User: Which surface does this minibinder cover on its target, a bacterial RNA polymerase sigma-24 subunit of the ECF subfamily?

Target: MREEILFLAYKPLLFKYLKMLYIPEIDFEDFKQEGEIALLEVLRRYDSQKGNLSGYVKKALYYRLLRIREKLKGKDLYLEGNNVSYEAFEEEIMIKFIDFSKLSKREKQIIILIFYSRHSEREVAKYLGISRSSVKIYKKRALNKLKN

Starting binder: QNIIFADAEDAKEFMEYKEGMTLEMAKARLIVVRFSIEQAEEFLKNNPDSPKVPKYKEALKVLKKYEKALEEEIKELEQ

Backbone model:
Amino acid sequence: MREEILFLAYKPLLFKYLKMLYIPEIDFEDFKQEGEIALLEVLRRYDSQKGNLSGYVKKALYYRLLRIREKLKGKDLYLEGNNVSYEAFEEEIMIKFIDFSKLSKREKQIIILIFYSRHSEREVAKYLGISRSSVKIYKKRALNKLKN
Amino acid sequence: QNIIFADAEDAKEFMEYKEGMTLEMAKARLIVVRFSIEQAEEFLKNNPDSPKVPKYKEALKVLKKYEKALEEEIKELEQ
């Protein structure tokens, strides 16, 4: 399947994600342009041995768009633990495509801190007052639940 | 072999994404759906005893429904 066909076929998914994730603190046209680049990169890096295309694109594209949004917003905005709003961020992420309802409270916290706020597992462990090993276990369980 | 959709629900979810749909995007989606139909039909032909057969049959039904829906949408967009 040609990359150009897949890009056009998945642009509706990109646009849906852009609308769901957009916040006024960022420039929408910059977000859209970065998002289009991310979609191409996701399609180019797809490995059929890792699973079906649609499942891969949904997860990989969404994750990249979250990173892009943090970059455009200012990636230091949520580095300090006291400035992290888990409840507001959780509501934003409880969008219809990513089912966080399967995750425990601790699993949600860990996913948000690692993947949205770019904290290391060590930093997350320190912030939550648990061991690094526990952080790895919660992260692995959360990711496994999100595959299903 | 590139498997595009995991099951019927994945194909249904793909078709629910209509944001900013243009004629060229709809045509590209039709190509993807037709490719998936061909792959599902090939699997069923070559693997009639697979425990995955019921899953592929269900996905195929859904994909053929969406193929027809896309053909209609393309016709509307060309007007």

Reply: It covers two patches. The binder's first two helices and their connecting loop lie over a largely hydrophobic face between target M1 and K19. Its N-terminal loop and first helix meet a more polar stretch, target N52 to K58. All structures and outcomes here are computed, not measured, with binding judged by how a structure prediction model rates each variant's interface.

User: Binder Y17 rests against target P12, L13 and K16. What does Y17E do?

Reply: It is predicted to strengthen binding and is carried forward. This loop glutamate touches L13 and forms a salt bridge with K16, so it may suit the nearby positive charge.

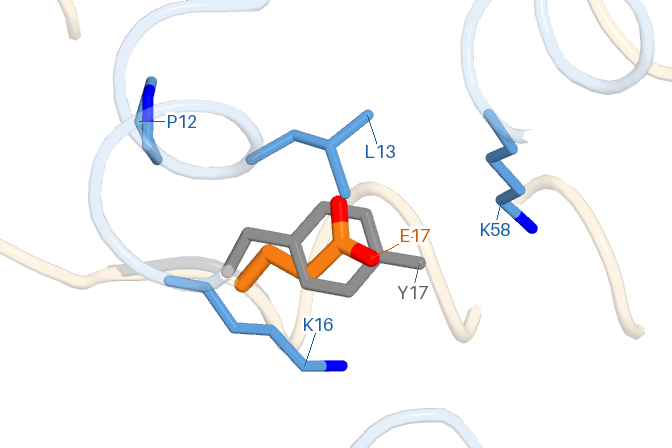
Y17E near target P12, L13 and K16, with the old side chain gray, the new one orange and target residues blue. Only one of the repeated predictions is pictured each time, with dashes for its possible hydrogen bonds; the text counts only contacts that most of the models share.

User: What about I3M, where the binder's loop shares a backbone hydrogen bond with target L53?

Reply: This variant is expected to be a stronger binder and becomes the best design so far. The backbone at M3 bonds to target N52 instead, while binder N2 reaches target S48 and G51, and binder A6 meets N52. The loop probably settles more snugly.

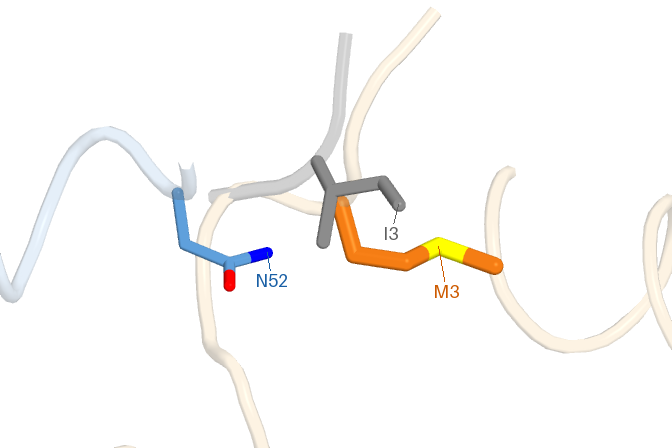
I3M beside target N52.

User: In the binder's second helix, A28 sits against target I5, L8 and A9. How does A28L fare?

Reply: It is predicted to weaken binding greatly and is dropped. No reliable bound arrangement emerges, plausibly because leucine cannot fit the space around alanine's methyl group.

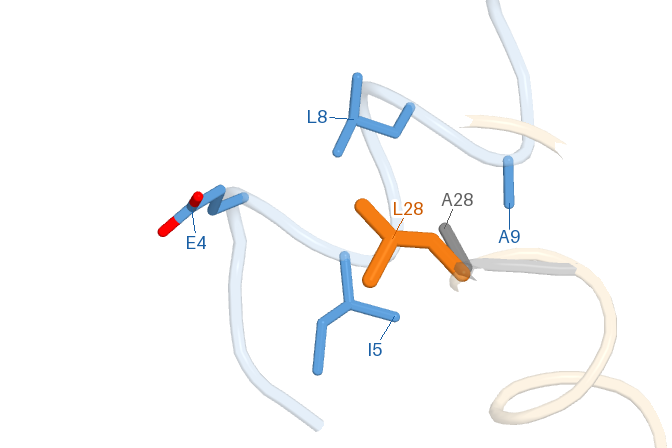
A28L overlaid on the earlier pose, near target I5, L8 and A9.

User: A59, in the binder's third helix, has no consistent target contact. And A59L?

Reply: The mutation is predicted to be helpful and joins Y17E and I3M. Leucine makes no lasting target contact either, and binder E17 loses its salt bridge, so the contacts do not explain the gain.

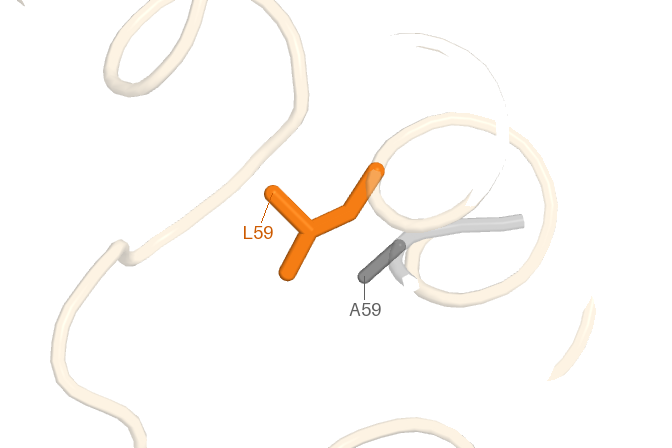
A59L, with no target residue close enough to draw.

User: Binder E13, in the first helix, forms a salt bridge with target K58. What happens with E13W?

Reply: Predicted binding weakens, so E13 stays. Tryptophan lies against target L13 and K58, but the salt bridges to K58 from binder positions 13 and 10 both disappear. Extra packing apparently cannot replace that charge pairing.

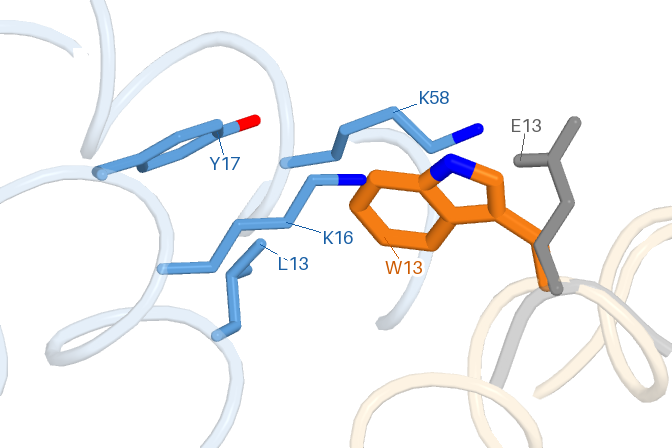
E13W near target L13, K16 and K58.

User: Binder loop residue E19 now leans on target F15 and K16. What does E19D change?

Reply: It is expected to give a weaker binder and is set aside. Aspartate forms a salt bridge with target K19 but gives up both packing contacts, suggesting that glutamate's extra carbon matters.

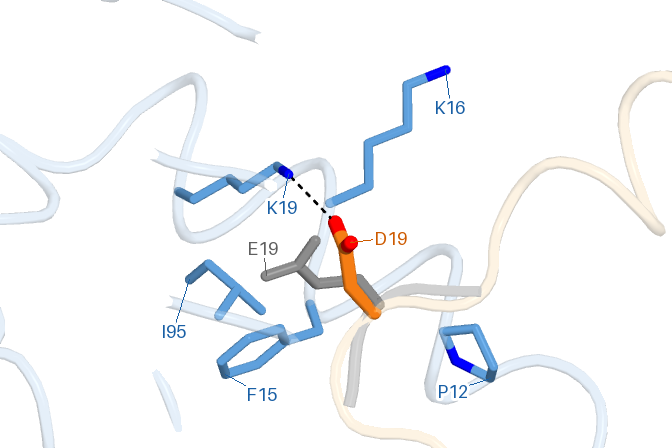
E19D near target F15, K16 and K19.

User: And E19L, at that same contact with F15 and K16?

Reply: This one is predicted to be very harmful, and E19 remains. The model cannot place the binder with confidence. With the aspartate result, this suggests the site needs both glutamate's reach and its charge.

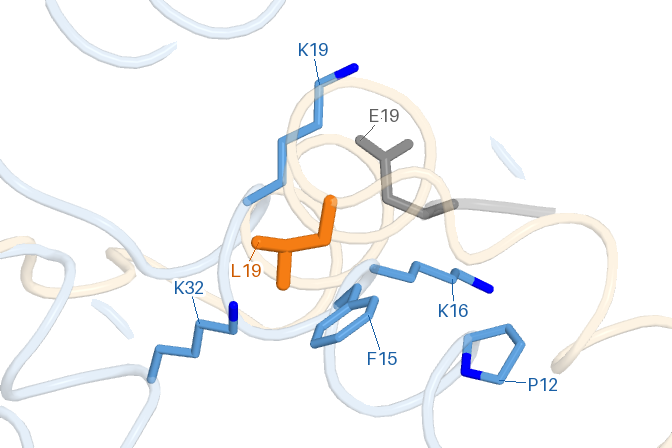
E19L overlaid on the earlier pose, near target F15, K16 and K19.

User: E16, in the binder's first helix, makes no regular target contact. What about E16Y?

Reply: It is predicted to be harmless, but offers no clear gain and is not kept. Tyrosine also finds no stable partner on the target, which likely explains the indifference.

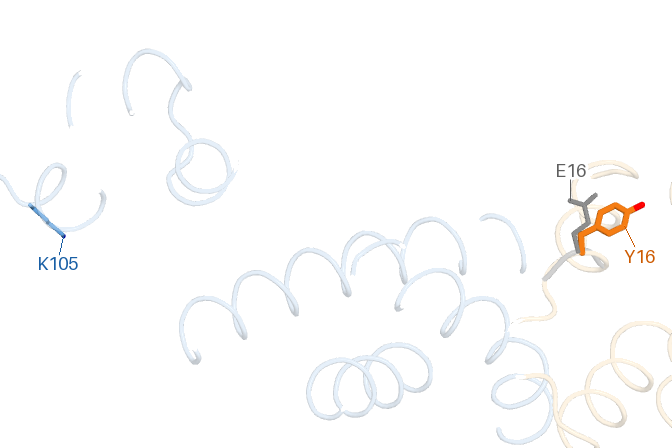
E16Y with target K105.

User: R29, in the binder's second helix, hydrogen bonds to the backbone of target A9 and presses against A9 and P12. How does R29L do?

Reply: A much weaker binder is expected, so R29 is retained. Leucine only grazes A9, and binder M21 also loses target P12. Its short, nonpolar side chain cannot supply the hydrogen bond, probably part of the cost.

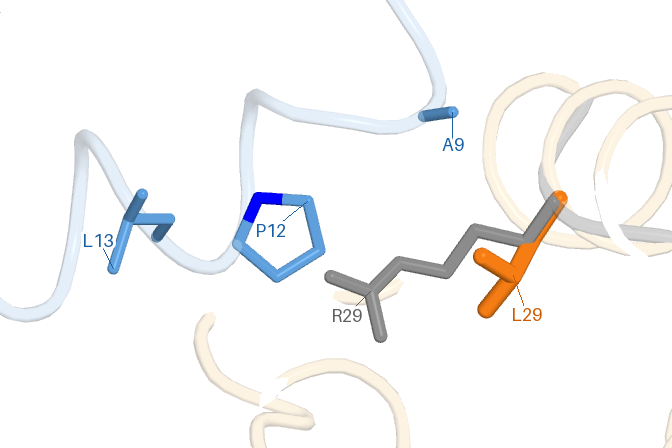
R29L near target A9, P12 and L13.

User: D10, in the binder's first helix, has a hydrogen bond to target S54 and a salt bridge with K58. What follows from D10E?

Reply: Predicted binding is about unchanged, and D10 stays. Glutamate merely brushes target N52, S54 and G55, losing both interactions. The contacts do not explain this tolerance, though keeping a negative charge near K58 may help.

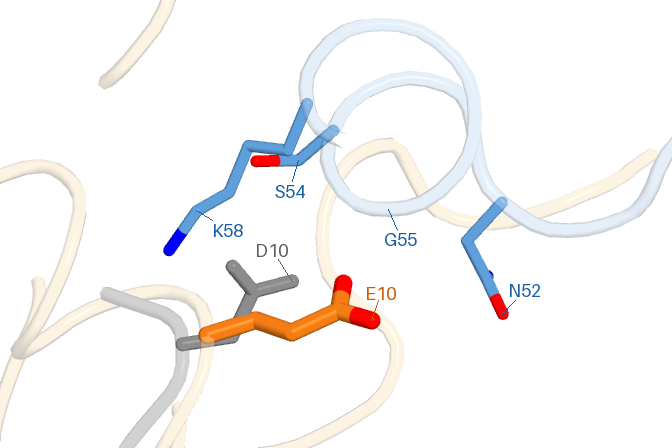
D10E near target N52, S54, G55 and K58.

User: M25, in the binder's second helix, nestles among target L8, K11, P12 and F15. What about M25Y?

Reply: It is predicted to weaken binding and is discarded. Tyrosine keeps all those neighbors and adds a hydrogen bond to K11, so the contacts give no clear reason. Flexible methionine may fit better than a rigid ring.

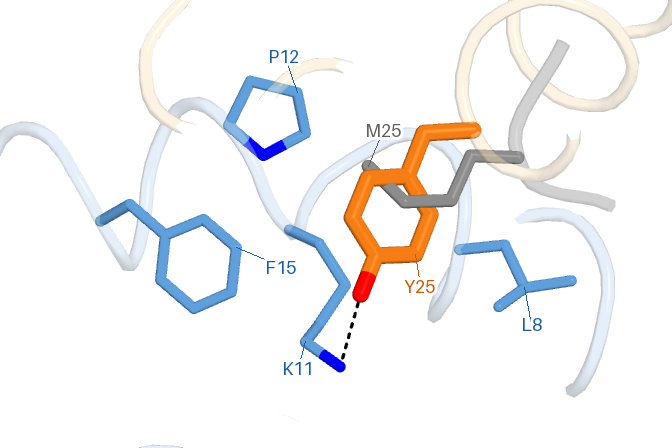
M25Y among target L8, K11, P12 and F15.

User: Binder loop residue I4 pairs its backbone with those of target L53 and S54, and also packs against L53. What does I4S do?

Reply: The mutation is predicted to be harmful, leaving I4 in place. The backbone bonds survive but the L53 packing goes, which suggests that the hydrophobic side chain contributes in its own right.

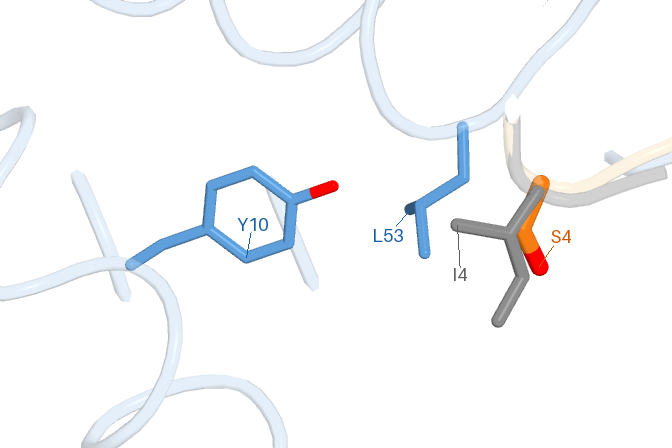
I4S near target Y10 and L53.

User: Back at binder A28, against target I5, L8 and A9, how does A28Q fare?

Reply: Predicted binding falls sharply, so alanine stays. The binder shifts, glutamine touches only L8, and binder N2 and M3 lose their hydrogen bonds to the target. As with leucine, size is the likely problem.

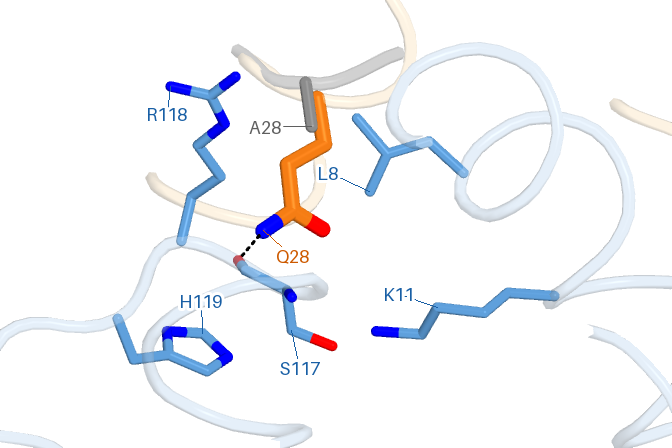
A28Q near target L8, K11 and R118.

User: In the best design so far, binder E17 touches target P12 and L13. What about E17V?

Reply: Binding is expected to be much the same, and E17 is kept. Valine contacts P12, L13 and K16. Charge therefore seems dispensable here, and the earlier gain may owe something to removing the bulky tyrosine.

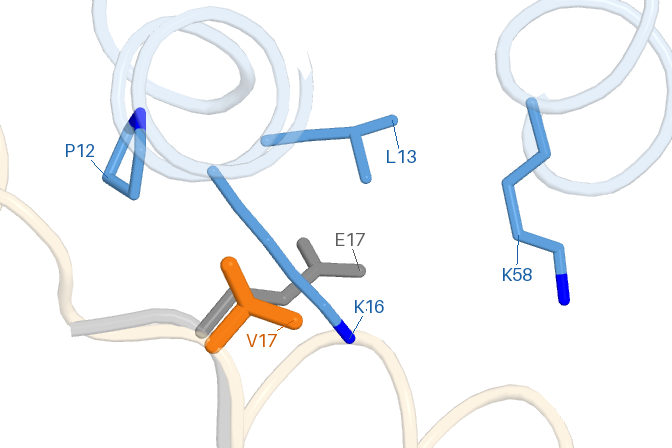
E17V near target P12, L13 and K16.

User: I31, in the binder's second helix, contacts target I5. And I31Y?

Reply: It is predicted to be harmless, without enough benefit to be adopted. Tyrosine keeps I5 and also reaches target M1, so this edge seems to have spare room.

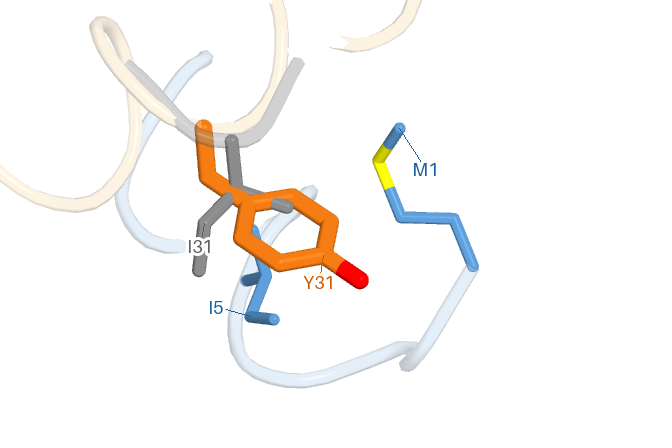
I31Y beside target M1 and I5.

User: What does D10L do to the binder aspartate that engages target S54 and K58?

Reply: It is predicted to weaken binding severely and is rejected. Leucine skims target N52, S54 and G55, just as glutamate does. Their different outcomes point to negative charge, or at least polarity, as the important feature.

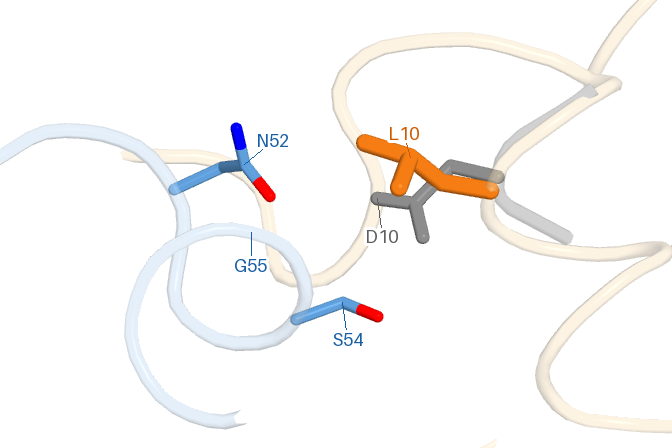
D10L near target N52, S54 and G55.

User: And R29Q, where the binder's arginine bonds to target A9 and lies against A9 and P12?

Reply: This variant is expected to be a weaker binder, so arginine remains. Glutamine preserves the hydrogen bond and packing at A9 but misses P12. The loss is smaller than with leucine, suggesting that both bonding and reach count.

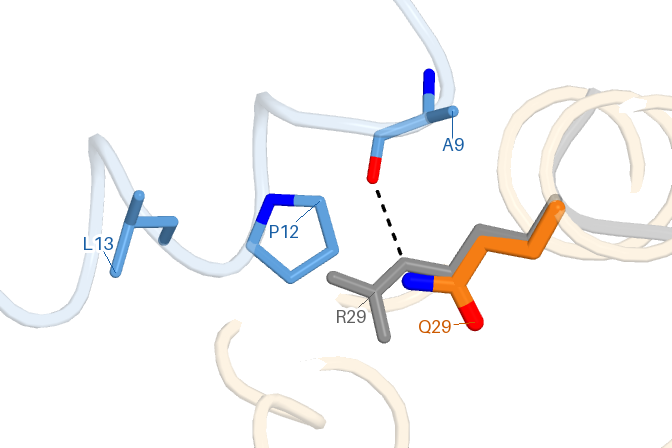
R29Q near target A9, P12 and L13.

User: Which design comes out best overall?

Reply: The one carrying I3M, Y17E and A59L, which has a confidently modelled interface and is predicted to bind far more strongly than the start.

Final binder: QNMIFADAEDAKEFMEEKEGMTLEMAKARLIVVRFSIEQAEEFLKNNPDSPKVPKYKELLKVLKKYEKALEEEIKELEQ

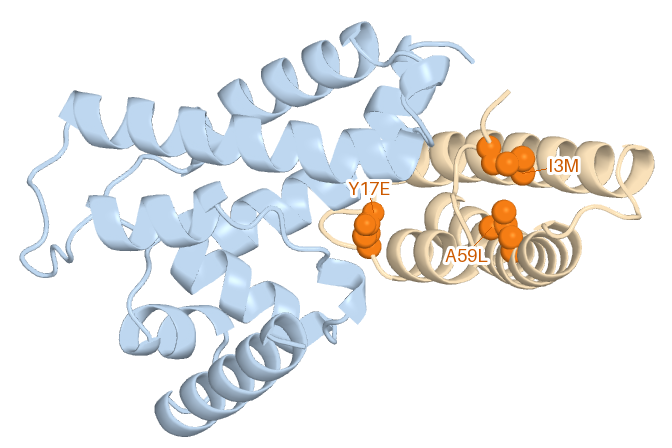
The final complex, with the target pale blue, the binder pale orange and the side chains from I3M, Y17E and A59L as orange spheres.

User: What does this target want from a binder?

Reply: Along the target's hydrophobic face, the predictions favor a tiny side chain at binder position 28, flexible methionine at 25, and arginine at 29 to bond with the target's A9 backbone while reaching P12. They also favor glutamate at binder position 19, against target F15 and K16.

At the polar patch, they favor acidic residues at binder positions 10 and 13 near target K58, plus a loop that pairs with the target backbone, with methionine at 3 and hydrophobic isoleucine at 4. Leucine at binder position 59 is preferred for unclear reasons, 17 accepts glutamate or valine, and 16 and 31 tolerate tyrosine.

The predictions argue against enlarging binder A28, putting an aromatic ring at 13 or 25, shortening E19 or R29, making I4 small and polar, or replacing D10 or E19 with a hydrophobic residue.